The target is transthyretin-like protein 2 from Ascaridoidea.

Target sequence: MNAIVSGLVVVFSMCNLVDGREQCVGASGRLLCHGMPAIGVSVILWDYDMPFKDDLMAMTMTDTHGAFTLAGSTDEYTIIEPHLAIYKKCWNANACFPDIVIEVPEEFITDGKIPWRYYQLDREICDT

Starting minibinder: RNHDNRTFRMLMLPDGLDFIALSTYQLNDDELGVSVQMADGGDVSDDDVDVALDYFDDEGYELAEVEERKPKKVILRLRRIQ

Every structure and every effect on binding here is a computed prediction, and none has been measured.

Q: How does Arg6→Asn alter the way the binder recognises the target?

A: Predicted recognition is about unchanged. In a binder loop, Arg6 rests against the target's Tyr48 and forms a salt bridge with its Asp54, whereas Asn only grazes the target's Phe97. Binder Asn5 and Phe8 find new contacts, which may compensate. The starting sequence remains the working design.

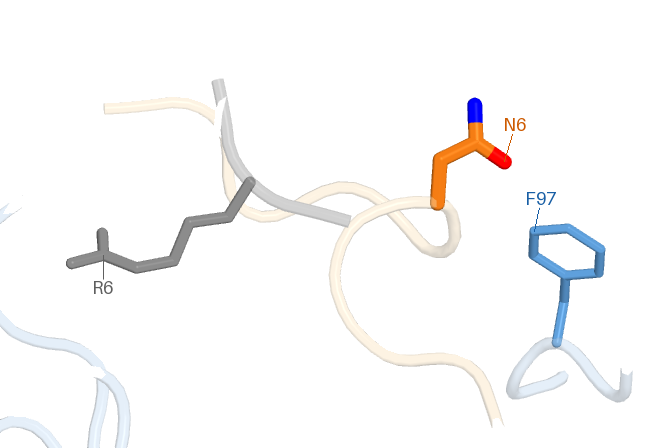
Arg6→Asn near Phe97, with the old binder overlaid on the new pose, the old side chain gray, the new one orange and target residues blue. Each close-up shows one of several predicted models, with close polar atoms joined by dashes; a bond that most other predictions lack is treated as absent in the text.

Q: Does Arg6→Trp/Lys73→His favour binding or disfavour it?

A: The prediction disfavours it, and the variant cannot be placed reliably. The swaps remove the charges that pair with the target's Asp54 and Asp55, respectively, but their effects cannot be separated.

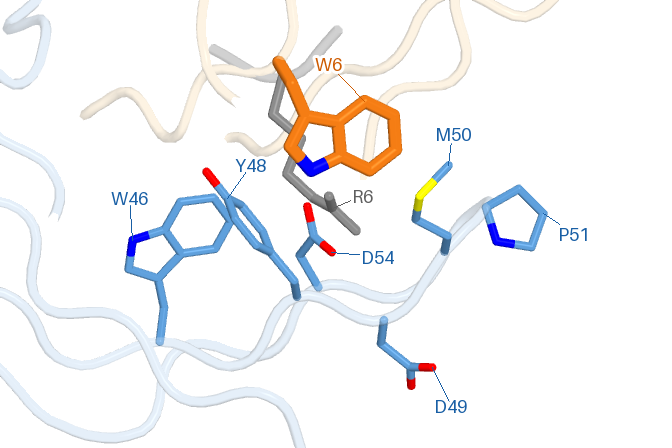
Arg6→Trp beside the target's Tyr48 and Asp54.

Q: Is Arg6→Ala favourable or unfavourable for binding?

A: Neither; it looks neutral in the model. Ala settles against the target's Phe97, and the binder loop adjusts much as it does with Asn. The salt bridge at position 6 seems dispensable, though we keep Arg.

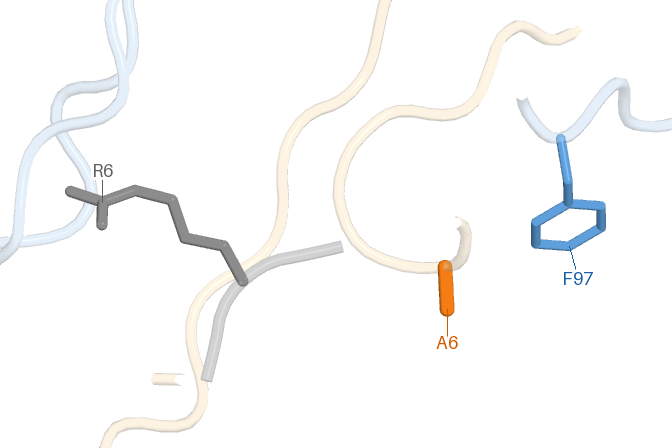
Arg6→Ala by the target's Phe97, with the old binder overlaid on the new pose.

Q: Would Ala39→Leu/Glu68→Lys make the binder stick better?

A: No, predicted binding gets worse. Ala39, in a loop, skims the target's Leu56 and Met59, while Leu reaches its Ile44 and Met59. On strand 4, however, Lys68 loses the salt bridge that Glu makes with the target's Lys53. The charge reversal may outweigh the added packing, though neither swap is tried alone.

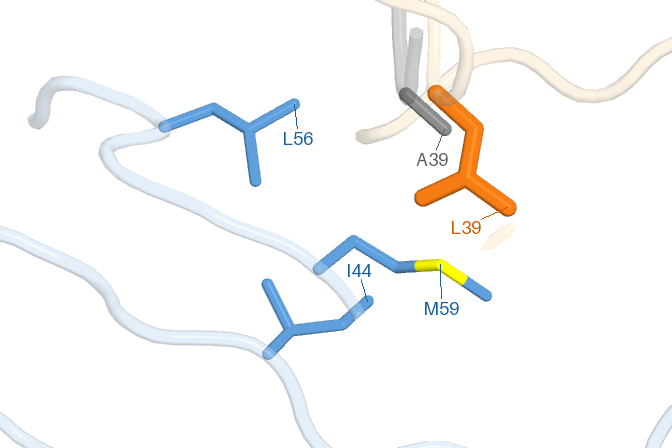
Ala39→Leu with the target's Ile44, Leu56 and Met59.

Q: What does Lys73→Phe do to recognition?

A: Modelled recognition worsens. From strand 5, Lys73 forms a salt bridge with the target's Asp55 and hydrogen-bonds to the backbone of its Lys53 and Asp54. Phe merely leans on Lys53. A nonpolar ring offers neither charge nor a hydrogen-bond donor, which probably explains the loss.

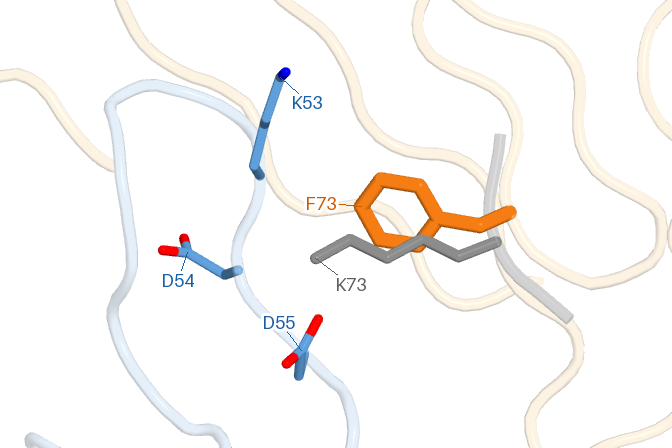
Lys73→Phe beside the target's Lys53, Asp54 and Asp55.

Q: Does Leu11→Glu/Glu68→Tyr help binding or hinder it?

A: It is predicted to hinder it greatly, leaving no trustworthy pose. Leu11, on strand 1, lies against the target's Ala95, a nonpolar contact ill suited to a carboxylate. Tyr68 also gives up the charge that pairs with the target's Lys53. Either swap could be responsible.

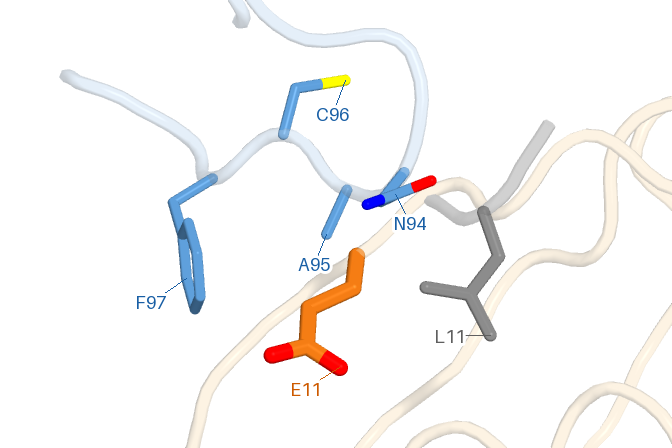
Leu11→Glu near the target's Ala95, with the variant overlaid on the earlier pose.

Q: Is Ser35→Glu a favourable swap or an unfavourable one?

A: Strongly unfavourable in the prediction, with no dependable placement. Ser35, on strand 3, hydrogen-bonds to the backbone of the target's Asp54. Glu plausibly crowds this spot and brings negative charge near an acidic stretch.

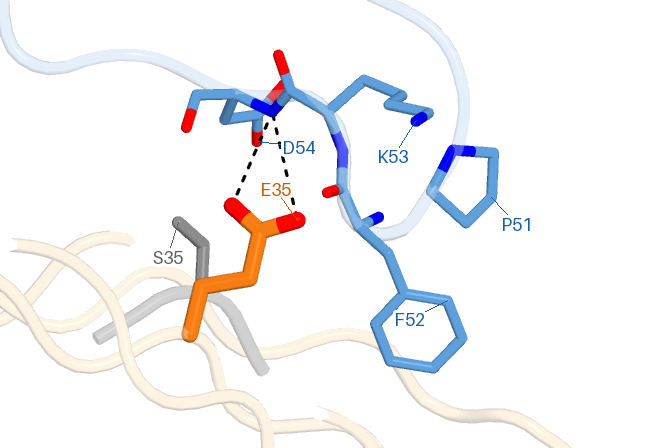
Ser35→Glu by the target's Phe52, Lys53 and Asp54.

Q: Does Leu76→Lys tighten the binder's hold?

A: No, predicted binding stays roughly where it is. Leu76, on strand 5, only brushes the target's Phe52, and Lys makes no lasting contact, so little seems at stake. Binder Ser35 loses its hydrogen bond without evident cost. We keep Leu.

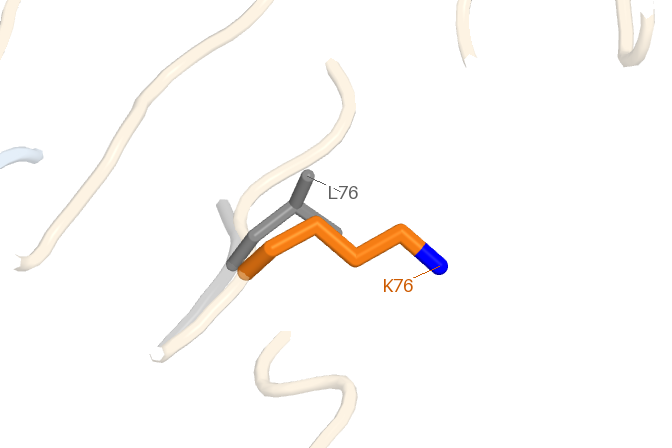
Leu76→Lys, with no target residue close enough to draw.

Q: How does Gln37→His change recognition?

A: Predicted recognition improves greatly, and this variant becomes the working design. On strand 3, Gln37 lies against the target's Asp55 and Leu56 and hydrogen-bonds to the backbone of its Asp54 and Leu56. His retains the packing and the Leu56 bond, but both it and binder Lys73 let go of the Asp54 backbone. The contacts do not explain the gain; perhaps the stiffer ring fits better.

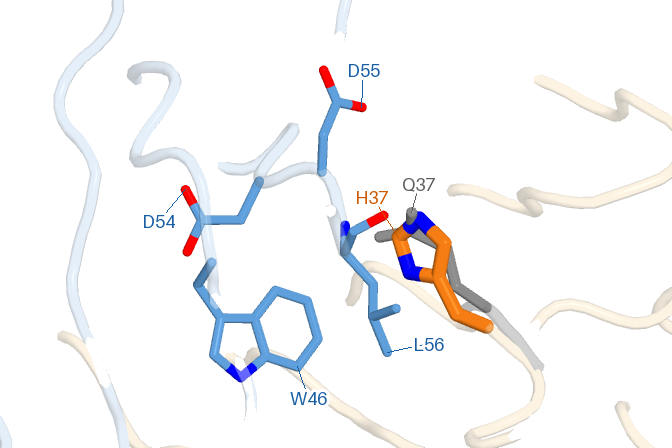
Gln37→His with the target's Trp46, Asp54, Asp55 and Leu56.

Q: Does Arg6→Pro/Tyr25→Trp favour binding or disfavour it?

A: The model disfavours it heavily. Pro6 leaves the target's Tyr48 and Asp54 for its Phe97. On strand 2, Tyr25 covers the target's Pro51 and Phe52, while Trp trades Pro51 for Asp54. Since Arg6 has been replaceable before, the larger ring is a suspect, but proline could also distort the binder loop.

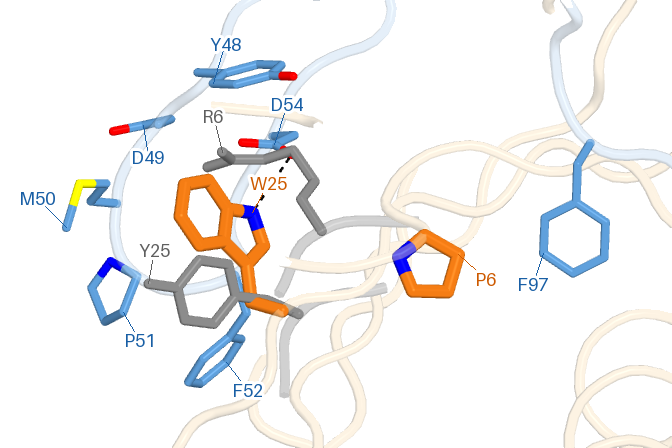
Arg6→Pro/Tyr25→Trp with the target's Tyr48, Pro51, Phe52, Asp54 and Phe97.

Q: Should we count Met10→Leu/Met12→Gln as favourable or unfavourable?

A: Neither; the pair is computed to be about neutral. On strand 1, Leu10 preserves Met's contacts with the target's Ile44, Tyr87 and Cys96, including the backbone pairing with Cys96, as suits a similar hydrophobe. Gln12 loses Met's backbone bond to the target's Asn94 and only skims that loop. Both methionines stay.

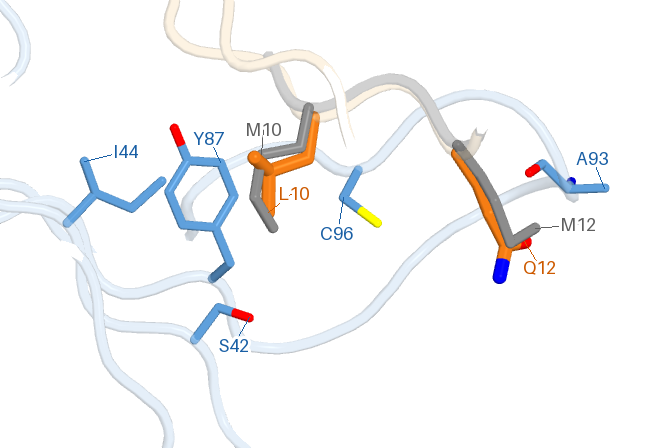
Met10→Leu/Met12→Gln with the target's Ile44, Tyr87, Ala93 and Cys96.

Q: Would the binder stick better with Leu27→Met/Glu67→Arg?

A: No, binding is expected to weaken. Leu27, on strand 2, touches the target's Pro51 and Phe52, but Met reaches only Phe52. Arg67, on strand 4, meets Phe52 as Glu does, with the opposite charge. Thinner packing or the charge reversal could be the cause.

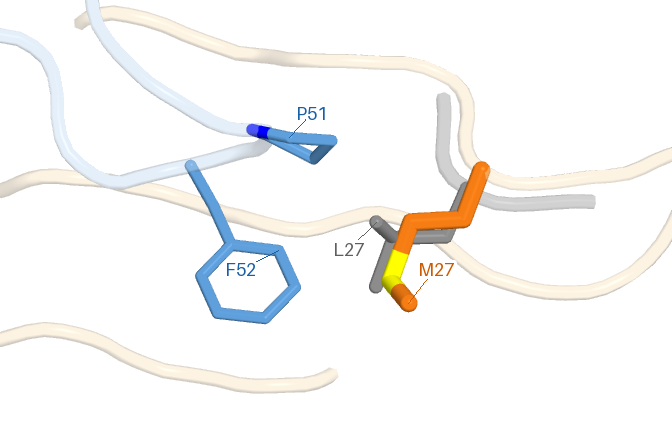
Leu27→Met beside the target's Pro51 and Phe52.

Q: How does Lys73→Tyr affect recognition?

A: Recognition worsens in the prediction. Tyr makes no stable contact, forfeiting the salt bridge to the target's Asp55 and the bond to its Lys53 backbone. Binder Glu68 regains a salt bridge with Lys53, evidently too little to compensate. As with Phe, a ring seems a poor substitute for a flexible, charged chain.

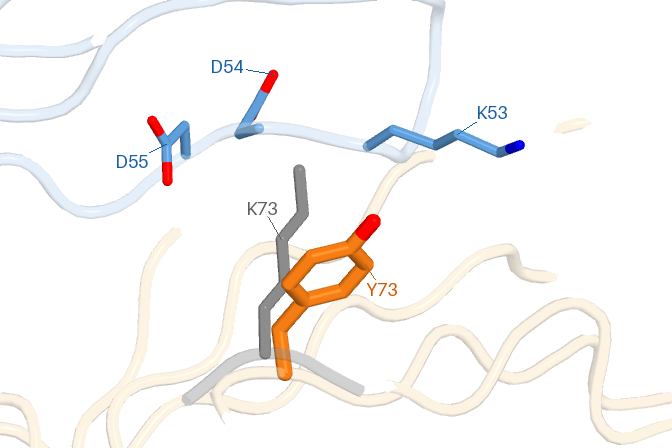
Lys73→Tyr by the target's Lys53, Asp54 and Asp55.

Q: Does Ser35→Asp work for binding or against it?

A: Strongly against it, the model suggests. Asp makes more contacts than Ser, touching the target's Phe52 and Lys53 and bonding to the backbone of its Lys53 and Asp54. Yet it also sits close to the like charge of Asp54. Repulsion would account for both this result and the one with Glu.

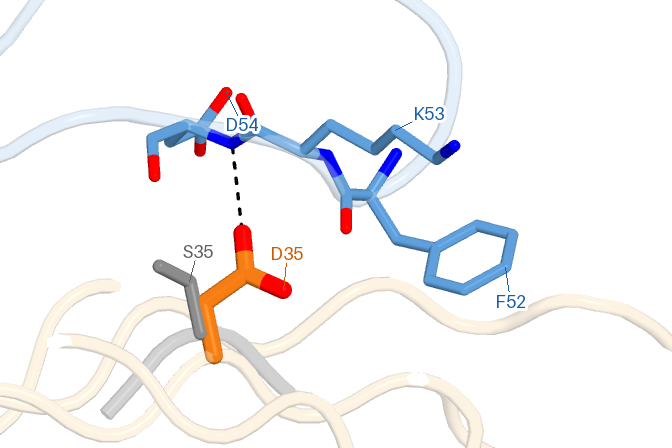
Ser35→Asp with the target's Phe52, Lys53 and Asp54.

Q: Is Arg6→Met/Ser23→His favourable or unfavourable?

A: It is predicted to be very unfavourable, and the pose becomes uncertain. Ser23, on strand 2, nestles against the target's Trp46 and hydrogen-bonds to its Asp54, where His may be too bulky. Met6 also removes the salt bridge to Asp54. Earlier tolerance at position 6 points toward His23, without isolating it.

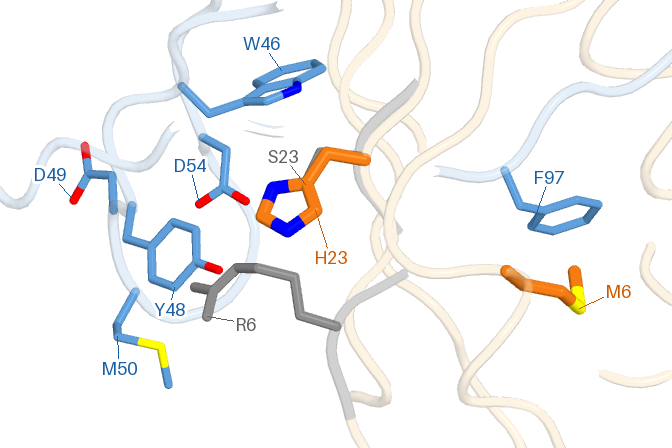
Arg6→Met/Ser23→His near the target's Trp46, Tyr48 and Asp54, with the variant overlaid on the earlier pose.

Q: Does Arg9→Pro/Met12→Arg make the binder stick better?

A: Yes, predicted binding improves, and both swaps enter the working design. Pro9 keeps Arg's contact with the target's Phe97 and may stiffen the binder loop, where Phe8 gains a backbone hydrogen bond to the target's Tyr87. Arg12 retains the backbone pairing with the target's Asn94, rests against it, and adds hydrogen bonds to the backbone of Cys90 and Ala93. Arginine's donors suit backbone carbonyls, but the credit belongs to the pair.

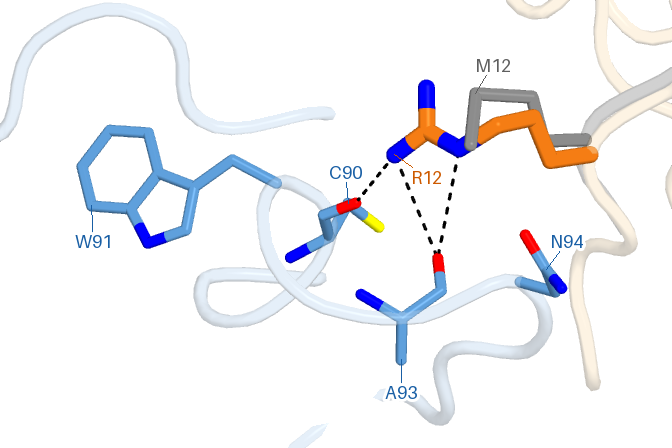
Met12→Arg with the target's Cys90, Trp91, Ala93 and Asn94.

Q: How does Glu67→Phe alter recognition?

A: Modelled recognition worsens sharply. Glu67 lies against the target's Phe52, so one might expect ring stacking, but Phe makes no persistent contact. The binder shifts, and its Arg6 loses the target's Tyr48 and Asp54. The contacts leave the cause of that shift unclear.

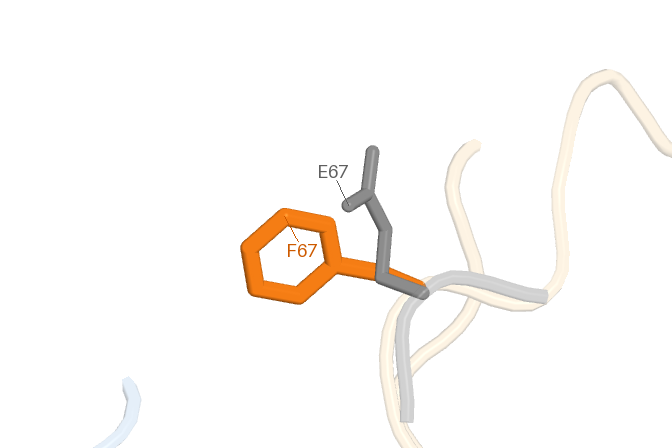
Glu67→Phe, with the old binder overlaid on the new pose and no target residue close enough to draw.

Q: Does Arg12→Leu favour binding or disfavour it?

A: The prediction strongly disfavours it, and no credible pose emerges. Leu's side chain cannot hydrogen-bond to the backbone of the target's Cys90 and Ala93. That suggests Arg12 matters, although Met serves in earlier designs without those bonds, so Leu's branched shape may also fit poorly.

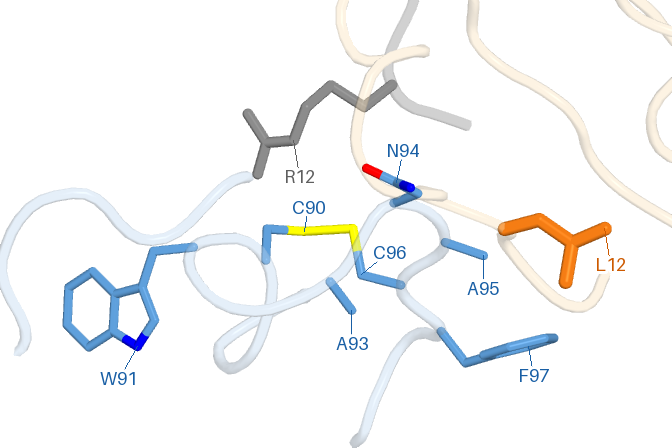
Arg12→Leu near the target's Cys90, Ala93 and Asn94, with the variant overlaid on the earlier pose.

Q: Is Leu11→Ile/Arg77→Val favourable or unfavourable?

A: Neither; predicted binding hardly moves. Ile11 meets the target's Ala95 as Leu does, and position 77, on strand 5, only grazes the target's Phe52 with either side chain. The working design is unchanged.

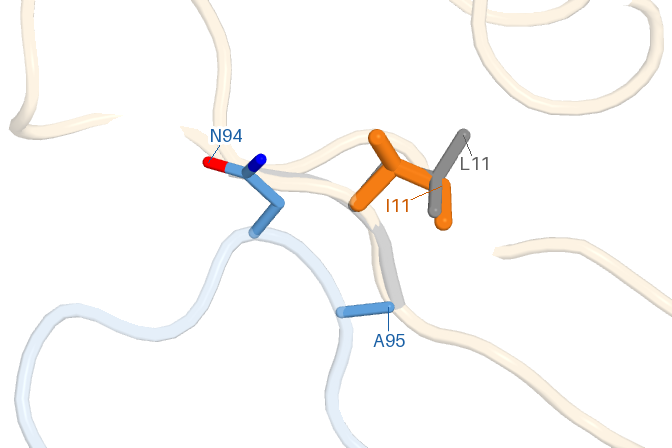
Leu11→Ile beside the target's Asn94 and Ala95.

The best design overall carries Arg9→Pro/Met12→Arg/Gln37→His. It is predicted to bind far better than the starting sequence, with a confidently modelled interface.

Final sequence: RNHDNRTFPMLRLPDGLDFIALSTYQLNDDELGVSVHMADGGDVSDDDVDVALDYFDDEGYELAEVEERKPKKVILRLRRIQ

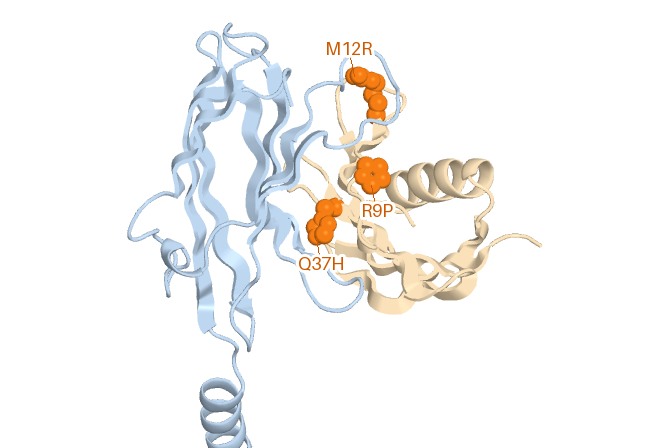
The final complex, with the target pale blue, the binder pale orange and side chains that differ from the start as orange spheres.

So what does this target want? Along its loop from Cys90 to Pro98, the predictions favour backbone pairing with binder strand 1, hydrophobic side chains at binder positions 10 and 11, and Pro9 together with Arg12. Binder Phe8, never varied, covers the target's Trp46, Tyr48, Pro98 and Val101.

Along the target's stretch from Pro51 to Leu56, they favour His37 against Asp55 and Leu56, a positive Lys73 for Asp55, and small, neutral serines at binder positions 23 and 35 beside Asp54. They also favour keeping binder Tyr25, Leu27 and Glu67 around the target's Phe52, although the evidence at 23, 25 and 27 comes only from paired swaps. Binder positions 6, 76 and 77 appear to tolerate some change.

The predictions argue against acids at binder position 35, aromatic rings at 73, Phe at 67 and Leu at 12. An added contact seems worthwhile only when its charge and shape suit the target residues around it.